Mutating a nanobody against a Klebsiella pneumoniae S24 family peptidase

The target, an S24 family peptidase from Klebsiella pneumoniae: MRDDGQLPRAAQVKSQDTDAFRIDVLDLVVSAGPGIVNQEFVEILHSVEYAPAEARHMFDGRKAENIRIINVRGDSMSGTIEPGDLLFVDISVKSFDGDGIYAFLYDDTAHVKRLQKMKDKLLVISDNKSYAAWDPIEKDEMNRVFVFGKVIGSMPQTYRKHG

The starting nanobody, numbered sequentially along its chain: QVQLQESGGGLEQPGGSLRLSCATSGVDFSNANMGWYRQAPGKQRELVATFAVDGYANYADFVEGRFTISRDNAKNTVYLQMNGLRPEDTAVYYCHARVLYLDRARTSDYWGQGTQVTVSS

Folding the sequences together gives this model.
Amino acid sequence: MRDDGQLPRAAQVKSQDTDAFRIDVLDLVVSAGPGIVNQEFVEILHSVEYAPAEARHMFDGRKAENIRIINVRGDSMSGTIEPGDLLFVDISVKSFDGDGIYAFLYDDTAHVKRLQKMKDKLLVISDNKSYAAWDPIEKDEMNRVFVFGKVIGSMPQTYRKHG
Amino acid sequence: QVQLQESGGGLEQPGGSLRLSCATSGVDFSNANMGWYRQAPGKQRELVATFAVDGYANYADFVEGRFTISRDNAKNTVYLQMNGLRPEDTAVYYCHARVLYLDRARTSDYWGQGTQVTVSS
Repeated sequence: MRDDGQLPRAAQVKSQDTDAFRIDVLDLVVSAGPGIVNQEFVEILHSVEYAPAEARHMFDGRKAENIRIINVRGDSMSGTIEPGDLLFVDISVKSFDGDGIYAFLYDDTAHVKRLQKMKDKLLVISDNKSYAAWDPIEKDEMNRVFVFGKVIGSMPQTYRKHG
Repeated sequence: QVQLQESGGGLEQPGGSLRLSCATSGVDFSNANMGWYRQAPGKQRELVATFAVDGYANYADFVEGRFTISRDNAKNTVYLQMNGLRPEDTAVYYCHARVLYLDRARTSDYWGQGTQVTVSS
């Protein structure tokens, strides 16, 4: 399509089918490195649909509305999440709810790291051990942290052209 | 539209108490870190207290246990209970919200108009 002011925009296809399990892919990137400042507006790039039975198994019964797909750059989580992987993020998780991998803002830069509770502090860990862990985030620094969600899975992207 | 409206300021004697209220609209507390700041004439605005999304409250050192921040989700209101008031607490107190917008991967800061607290010597 072209928009001459009146035509449909090139956009995601919306489905009203209750059998469809649709997950939006966002134009949002998180860093497994020093952090990334994203564009002022994050747009939906497209959607991915799964059969409901497959989705129930794949996502442990989570609702599609609570899942987003985002991209990762940098290699500080290598061995677990590789650069260019798609991340499946449970955006209903809005704060730390147990050890795991999280997508979050720290001072307005977006990150993906392993978070662990250590008494009163939050450890920020790179799974690629050639990177140092951050200084732990203290209680009085929690107002600098915003959790996008908890990473529930990742998917490598590999395309090989054969024609 | 995010709006923050403070109330509850006024004149009080040393040792007295005041409860500040911040009525909010357009704020989802599950996506907002809330706070109180104050500014005395000729001074920079300074943090008094914060209330993070995860429920942790944090206080500036000068509070010395005298103030308590709290949040009532049902009333969309944030409070600052101020006890043991001192003349140096005299300032305009501002409600603050730092709101996460997931669709922008950014935060935005919002401020109320302020409410005057005056503690007579």

Nothing here is measured: all structures and effects on binding are a model's predictions.

1. Asn31Asp/Arg98Leu is predicted to be strongly deleterious. In the starting design, Asn31 in CDR1 hydrogen-bonds to the target's Lys94, and Arg98 in CDR3 lies against the target's Phe146. The variant has no reliable docked position, so we cannot tell which mutation does the harm.

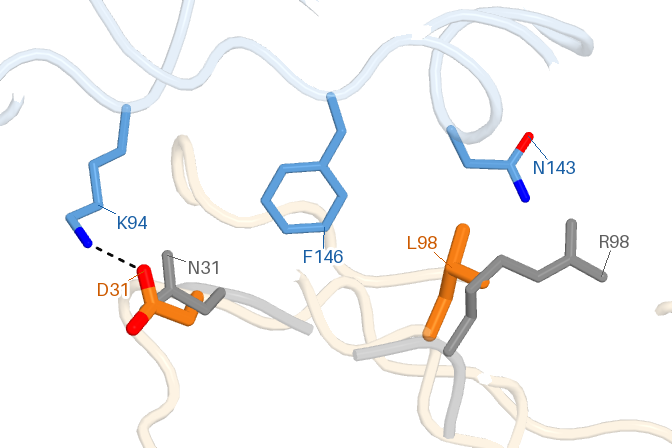
Asn31Asp/Arg98Leu near Lys94, Asn143 and Phe146, with old side chains gray, new ones orange and target residues blue. In every panel, a dashed line is a polar contact in that particular model; the text follows the consensus of the predictions, so the two can differ.

2. With Asn33Ser/Asp54Ser, predicted binding is essentially unchanged. In CDR1, the shorter Ser33 keeps the target's Phe146 but gives up Asn143, including a hydrogen bond to its backbone. Position 54 in CDR2 only grazes the target's Ser95 and Met142 either way. That hydrogen bond seems dispensable, and we keep the starting design.

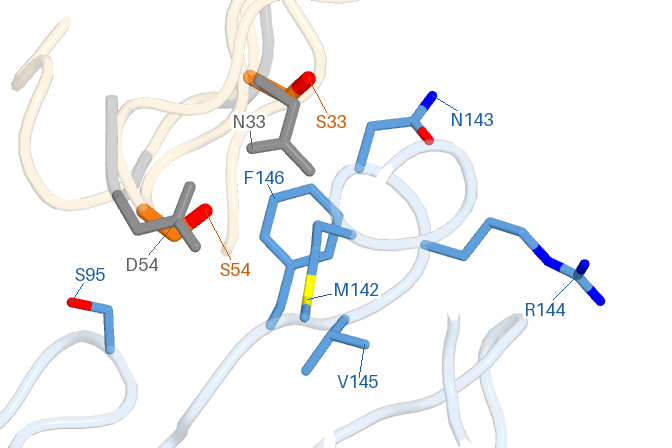
Asn33Ser/Asp54Ser beside the target's Ser95, Met142, Asn143 and Phe146.

3. Arg98Glu/Arg104Gly sharply reduces predicted binding. These CDR3 arginines had rested on the target, Arg98 on Phe146 and Arg104 on Glu40 and Phe41. Reversing one charge and removing the other side chain leaves no convincing complex, and either could be responsible.

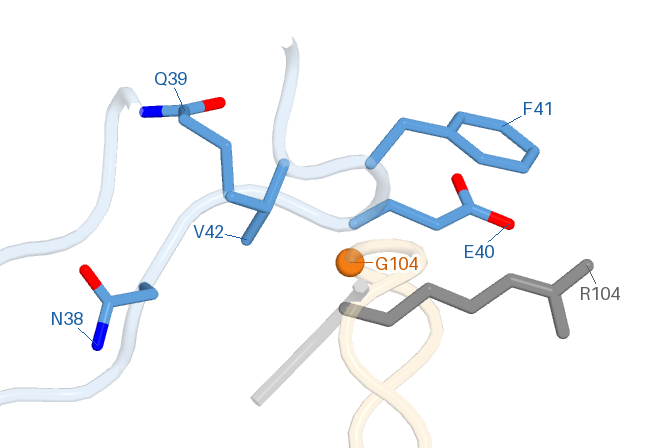
Arg104Gly laid onto the earlier design's pose, beside target residues Asn38 to Val42.

4. Asn33Leu/Arg98Leu is also predicted to be strongly deleterious, with no trustworthy pose. Leucine's side chain cannot make Asn33's hydrogen bond to the target's Asn143, but losing that bond was tolerated in variant 2. Suspicion falls on position 98, since all three variants lacking its positive charge fare badly.

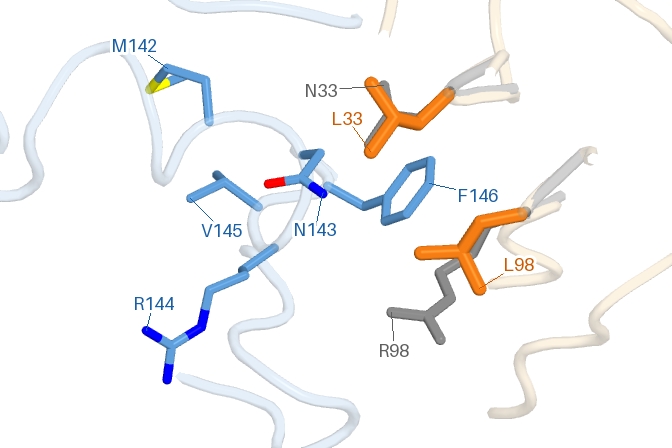
Asn33Leu/Arg98Leu laid onto the earlier design's pose, beside target residues Met142 to Phe146.

5. For Asn33His/Leu102Met, predicted binding is improved. His33 still touches the target's Asn143 and Phe146, but now hydrogen-bonds to the backbone of Met142 and Val145; a polar ring plausibly suits exposed backbone beside an aromatic residue. Met102 in CDR3 meets the target's Ile91 and Phe148, as leucine did. The pair shares the credit and becomes the best design so far.

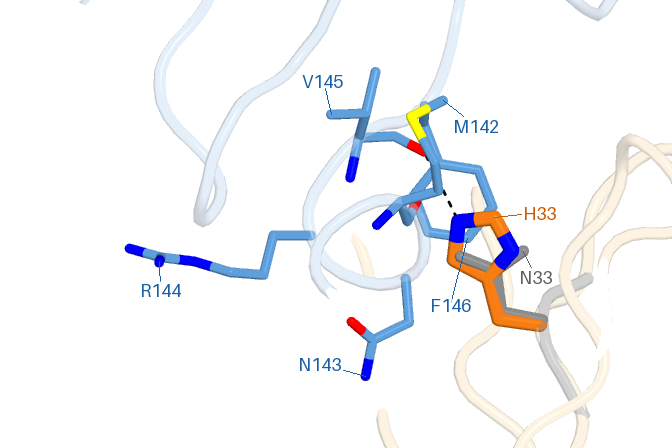
Asn33His beside target residues Met142 to Phe146.

6. Arg98Lys/Met102Val is predicted to be beneficial. Lys98 retains the contact with the target's Phe146 and adds a salt bridge to the target's Asp108. Val102 still reaches Ile91 and Phe148, although the binder's Asp103 loses its backbone hydrogen bond to the target's Val42. The salt bridge may explain the gain, and we carry both mutations forward.

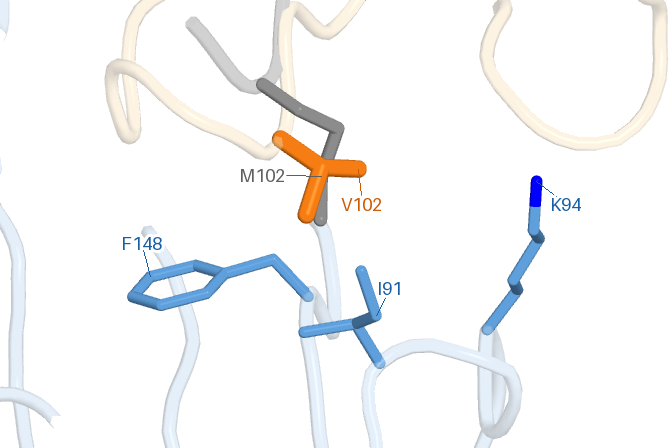
Met102Val near the target's Ile91, Lys94 and Phe148.

7. Asp54Asn/Val102Met reduces predicted binding relative to variant 6. Both positions keep their target partners: Ser95 and Met142, faintly, for 54, and Ile91 and Phe148 for 102. Elsewhere, the binder's Asp103 regains its bond to Val42, but the salt bridges from Lys98 to the target's Asp108 and from Asp103 to the target's Arg68 disappear, which may be the cost.

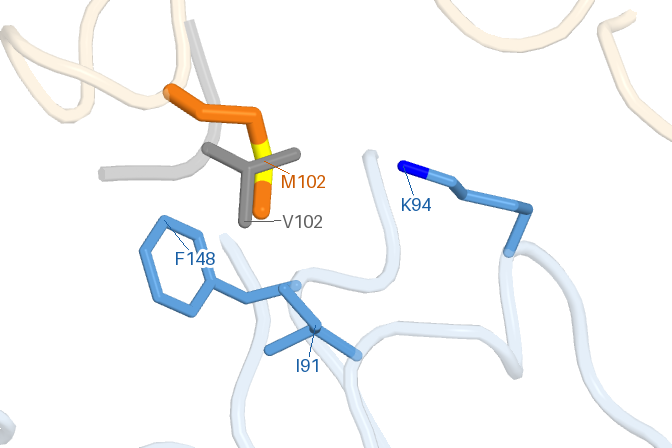
Val102Met near the target's Ile91, Lys94 and Phe148.

8. Tyr56Phe/Val102Met is likewise predicted to be deleterious. Without its hydroxyl, residue 56 in CDR2 stays against the target's Lys139 but leaves Met142. Met102 keeps valine's partners, and the same salt bridges vanish, hinting that methionine shifts CDR3 in this background. Variant 6 remains the best design so far.

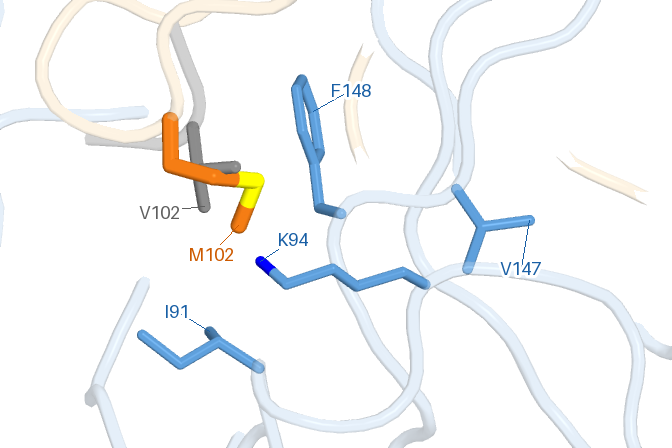
Val102Met with the target's Ile91, Lys94, Val147 and Phe148.

9. With Ser30Tyr/Thr107His, predicted binding falls steeply. Ser30 in CDR1 had hydrogen-bonded to the target's Lys94, while Thr107 in CDR3 bonded to the target's Asp108 and touched Phe146. Rings may be too bulky in place of these small hydroxyl-bearing side chains, but the variant yields no dependable pose to check.

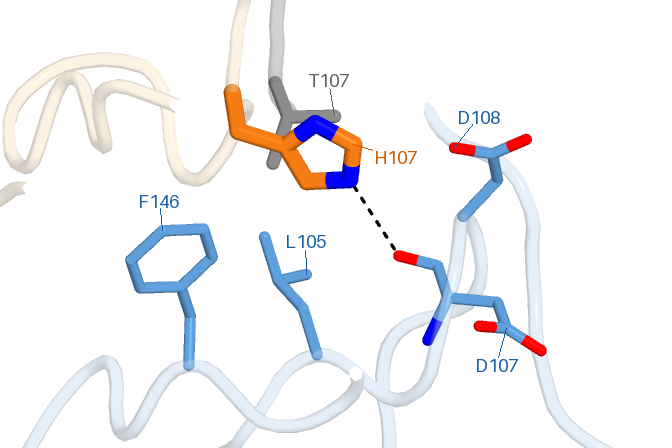
Thr107His near the target's Leu105, Asp107, Asp108 and Phe146.

10. Ala32Pro/Val102Met is predicted to be beneficial. In CDR1, Ala32 only brushed the target's Phe146, whereas Pro32 sits against Ser95. Met102 now reaches the target's Leu26 and Leu28 as well as Ile91 and Phe148. The binder's Val53 gains a backbone hydrogen bond to Phe96, while His33 lets go of Met142 and Asn143. Since Val102Met accompanied two losses, the rigid proline may reseat the binder so that methionine fits, though it is never tested alone. This becomes the best design so far.

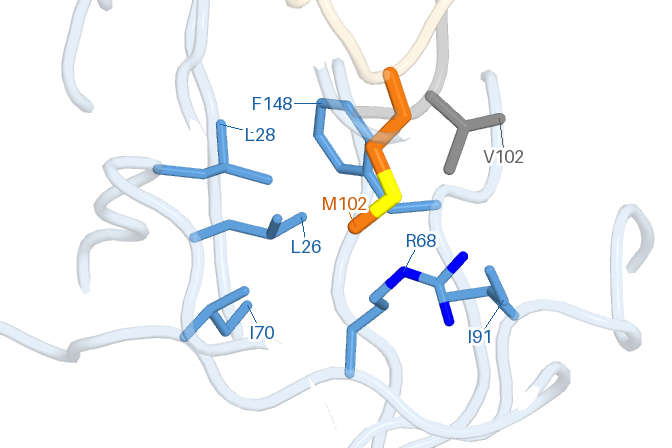
Val102Met among the target's Leu26, Leu28, Arg68, Ile70, Ile91 and Phe148.

11. Predicted binding is reduced by Ser30Val/Ala57Met. Ser30 rested against the target's Lys94, which valine scarcely reaches. In CDR2, Ala57 grazed the target's Lys139, and methionine finds no lasting partner. The binder's Asp54 also slips off Phe96, so the added hydrophobic bulk appears to buy nothing.

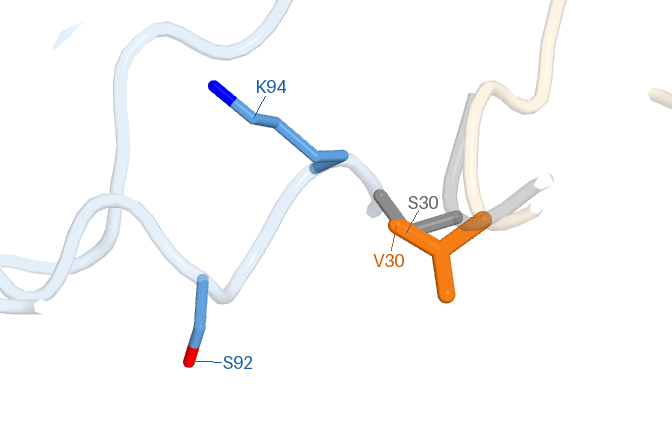
Ser30Val near the target's Ser92 and Lys94.

12. Ser30Phe/Leu100Phe is predicted to be deleterious. Phe30 makes only glancing contact with the target's Lys94. In CDR3, Leu100 spanned the target's Phe146 and Phe148; phenylalanine trades Phe146 for Leu105, and the binder's Met102 loses Leu28. The larger ring may disturb the fit on this hydrophobic strand, though Phe30 could equally be at fault.

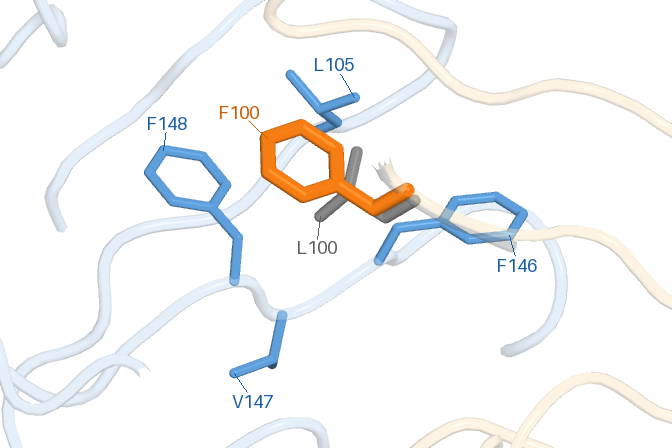
Leu100Phe with the target's Leu105, Phe146, Val147 and Phe148.

13. Asp54Asn/Met102Ile greatly reduces predicted binding. In the best design so far, Asp54 forms a salt bridge with the target's Lys117 and contacts Phe96 and Met142. Neutral asparagine keeps only Met142. The shorter, branched Ile102 holds the target's Leu26, Leu28 and Phe148 but misses Ile91. Both losses could matter.

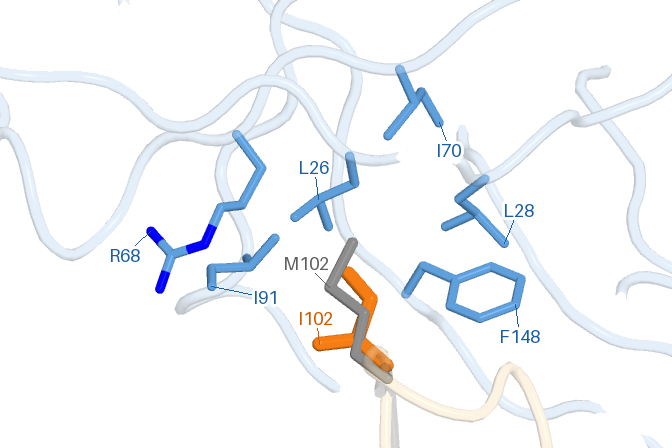
Met102Ile among the target's Leu26, Leu28, Arg68, Ile70, Ile91 and Phe148.

14. Asp54Asn/Lys98Arg is predicted to be strongly deleterious too. Arg98 touches the target's Phe146 just as lysine did, while Asn54 again loses Phe96 and the Lys117 salt bridge. A new hydrogen bond from the binder's Tyr56 to Lys117 does not rescue it. The recurrence suggests that Asp54's charge, dispensable in variant 2, matters once it pairs with Lys117.

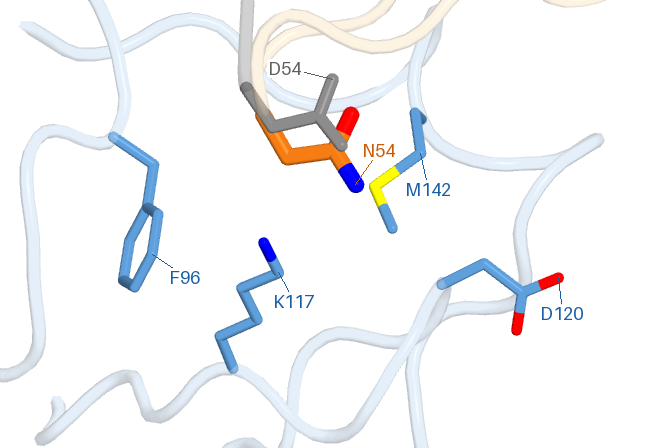
Asp54Asn near the target's Phe96, Lys117, Asp120 and Met142.

15. For Asn31Tyr/Met102Tyr, predicted binding is greatly reduced. Tyr31 reaches the target's Lys94, where asparagine had no stable contact. Tyr102 keeps the target's Leu26, Ile91 and Phe148, loses Leu28, and hydrogen-bonds to Arg68. These contacts do not readily explain so large a drop, though a rigid ring may fit less well than flexible methionine.

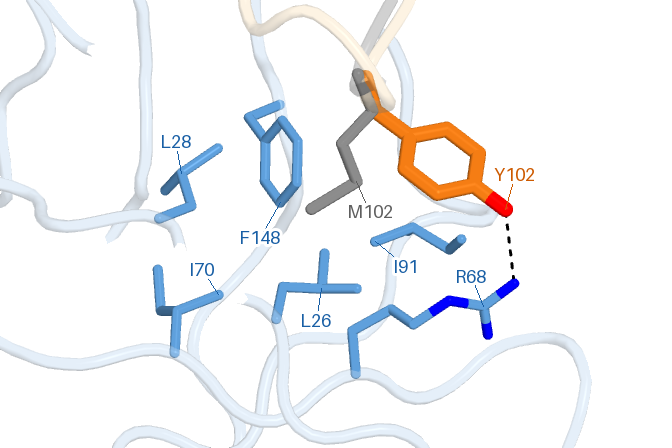
Met102Tyr among the target's Leu26, Leu28, Arg68, Ile70, Ile91 and Phe148.

The best design overall is variant 10, which differs from the start by Ala32Pro/Asn33His/Arg98Lys/Leu102Met. Its predicted binding is much improved, with moderate confidence in the modelled interface.

Its sequence: QVQLQESGGGLEQPGGSLRLSCATSGVDFSNPHMGWYRQAPGKQRELVATFAVDGYANYADFVEGRFTISRDNAKNTVYLQMNGLRPEDTAVYYCHAKVLYMDRARTSDYWGQGTQVTVSS

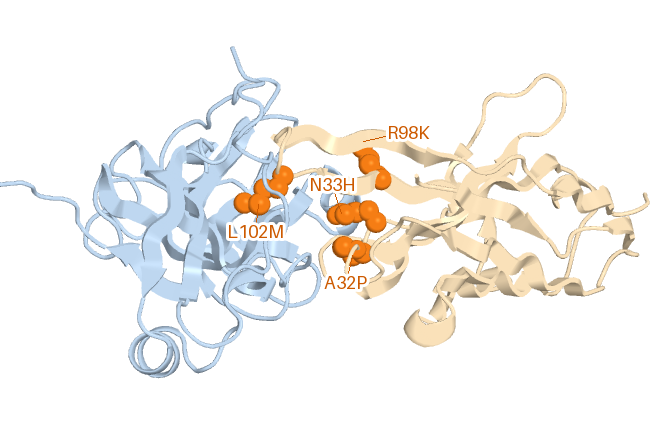
The final complex, target pale blue and binder pale orange, with side chains that differ from the start as orange spheres.

So what does this target want? The predictions favor covering its hydrophobic strands with aliphatic side chains from CDR3: Leu100 across Phe146 and Phe148, and, when Pro32 is present, Met102 reaching Leu26, Leu28, Ile91 and Phe148. Beside the target's Phe146, they favor a long, positively charged residue at binder position 98, preferably lysine, and histidine at 33, which also bonds to the backbone of the target's Val145. In CDR2, they favor an acidic residue at 54 facing the target's Lys117, with Val53 bonded to the backbone of Phe96.

The predictions argue against removing the charge at 98, or at 54 once its salt bridge has formed, against replacing the small Ser30, and against aromatic rings at 100, 102 or 107. Because every variant carries two mutations, these preferences are inferred from pairs.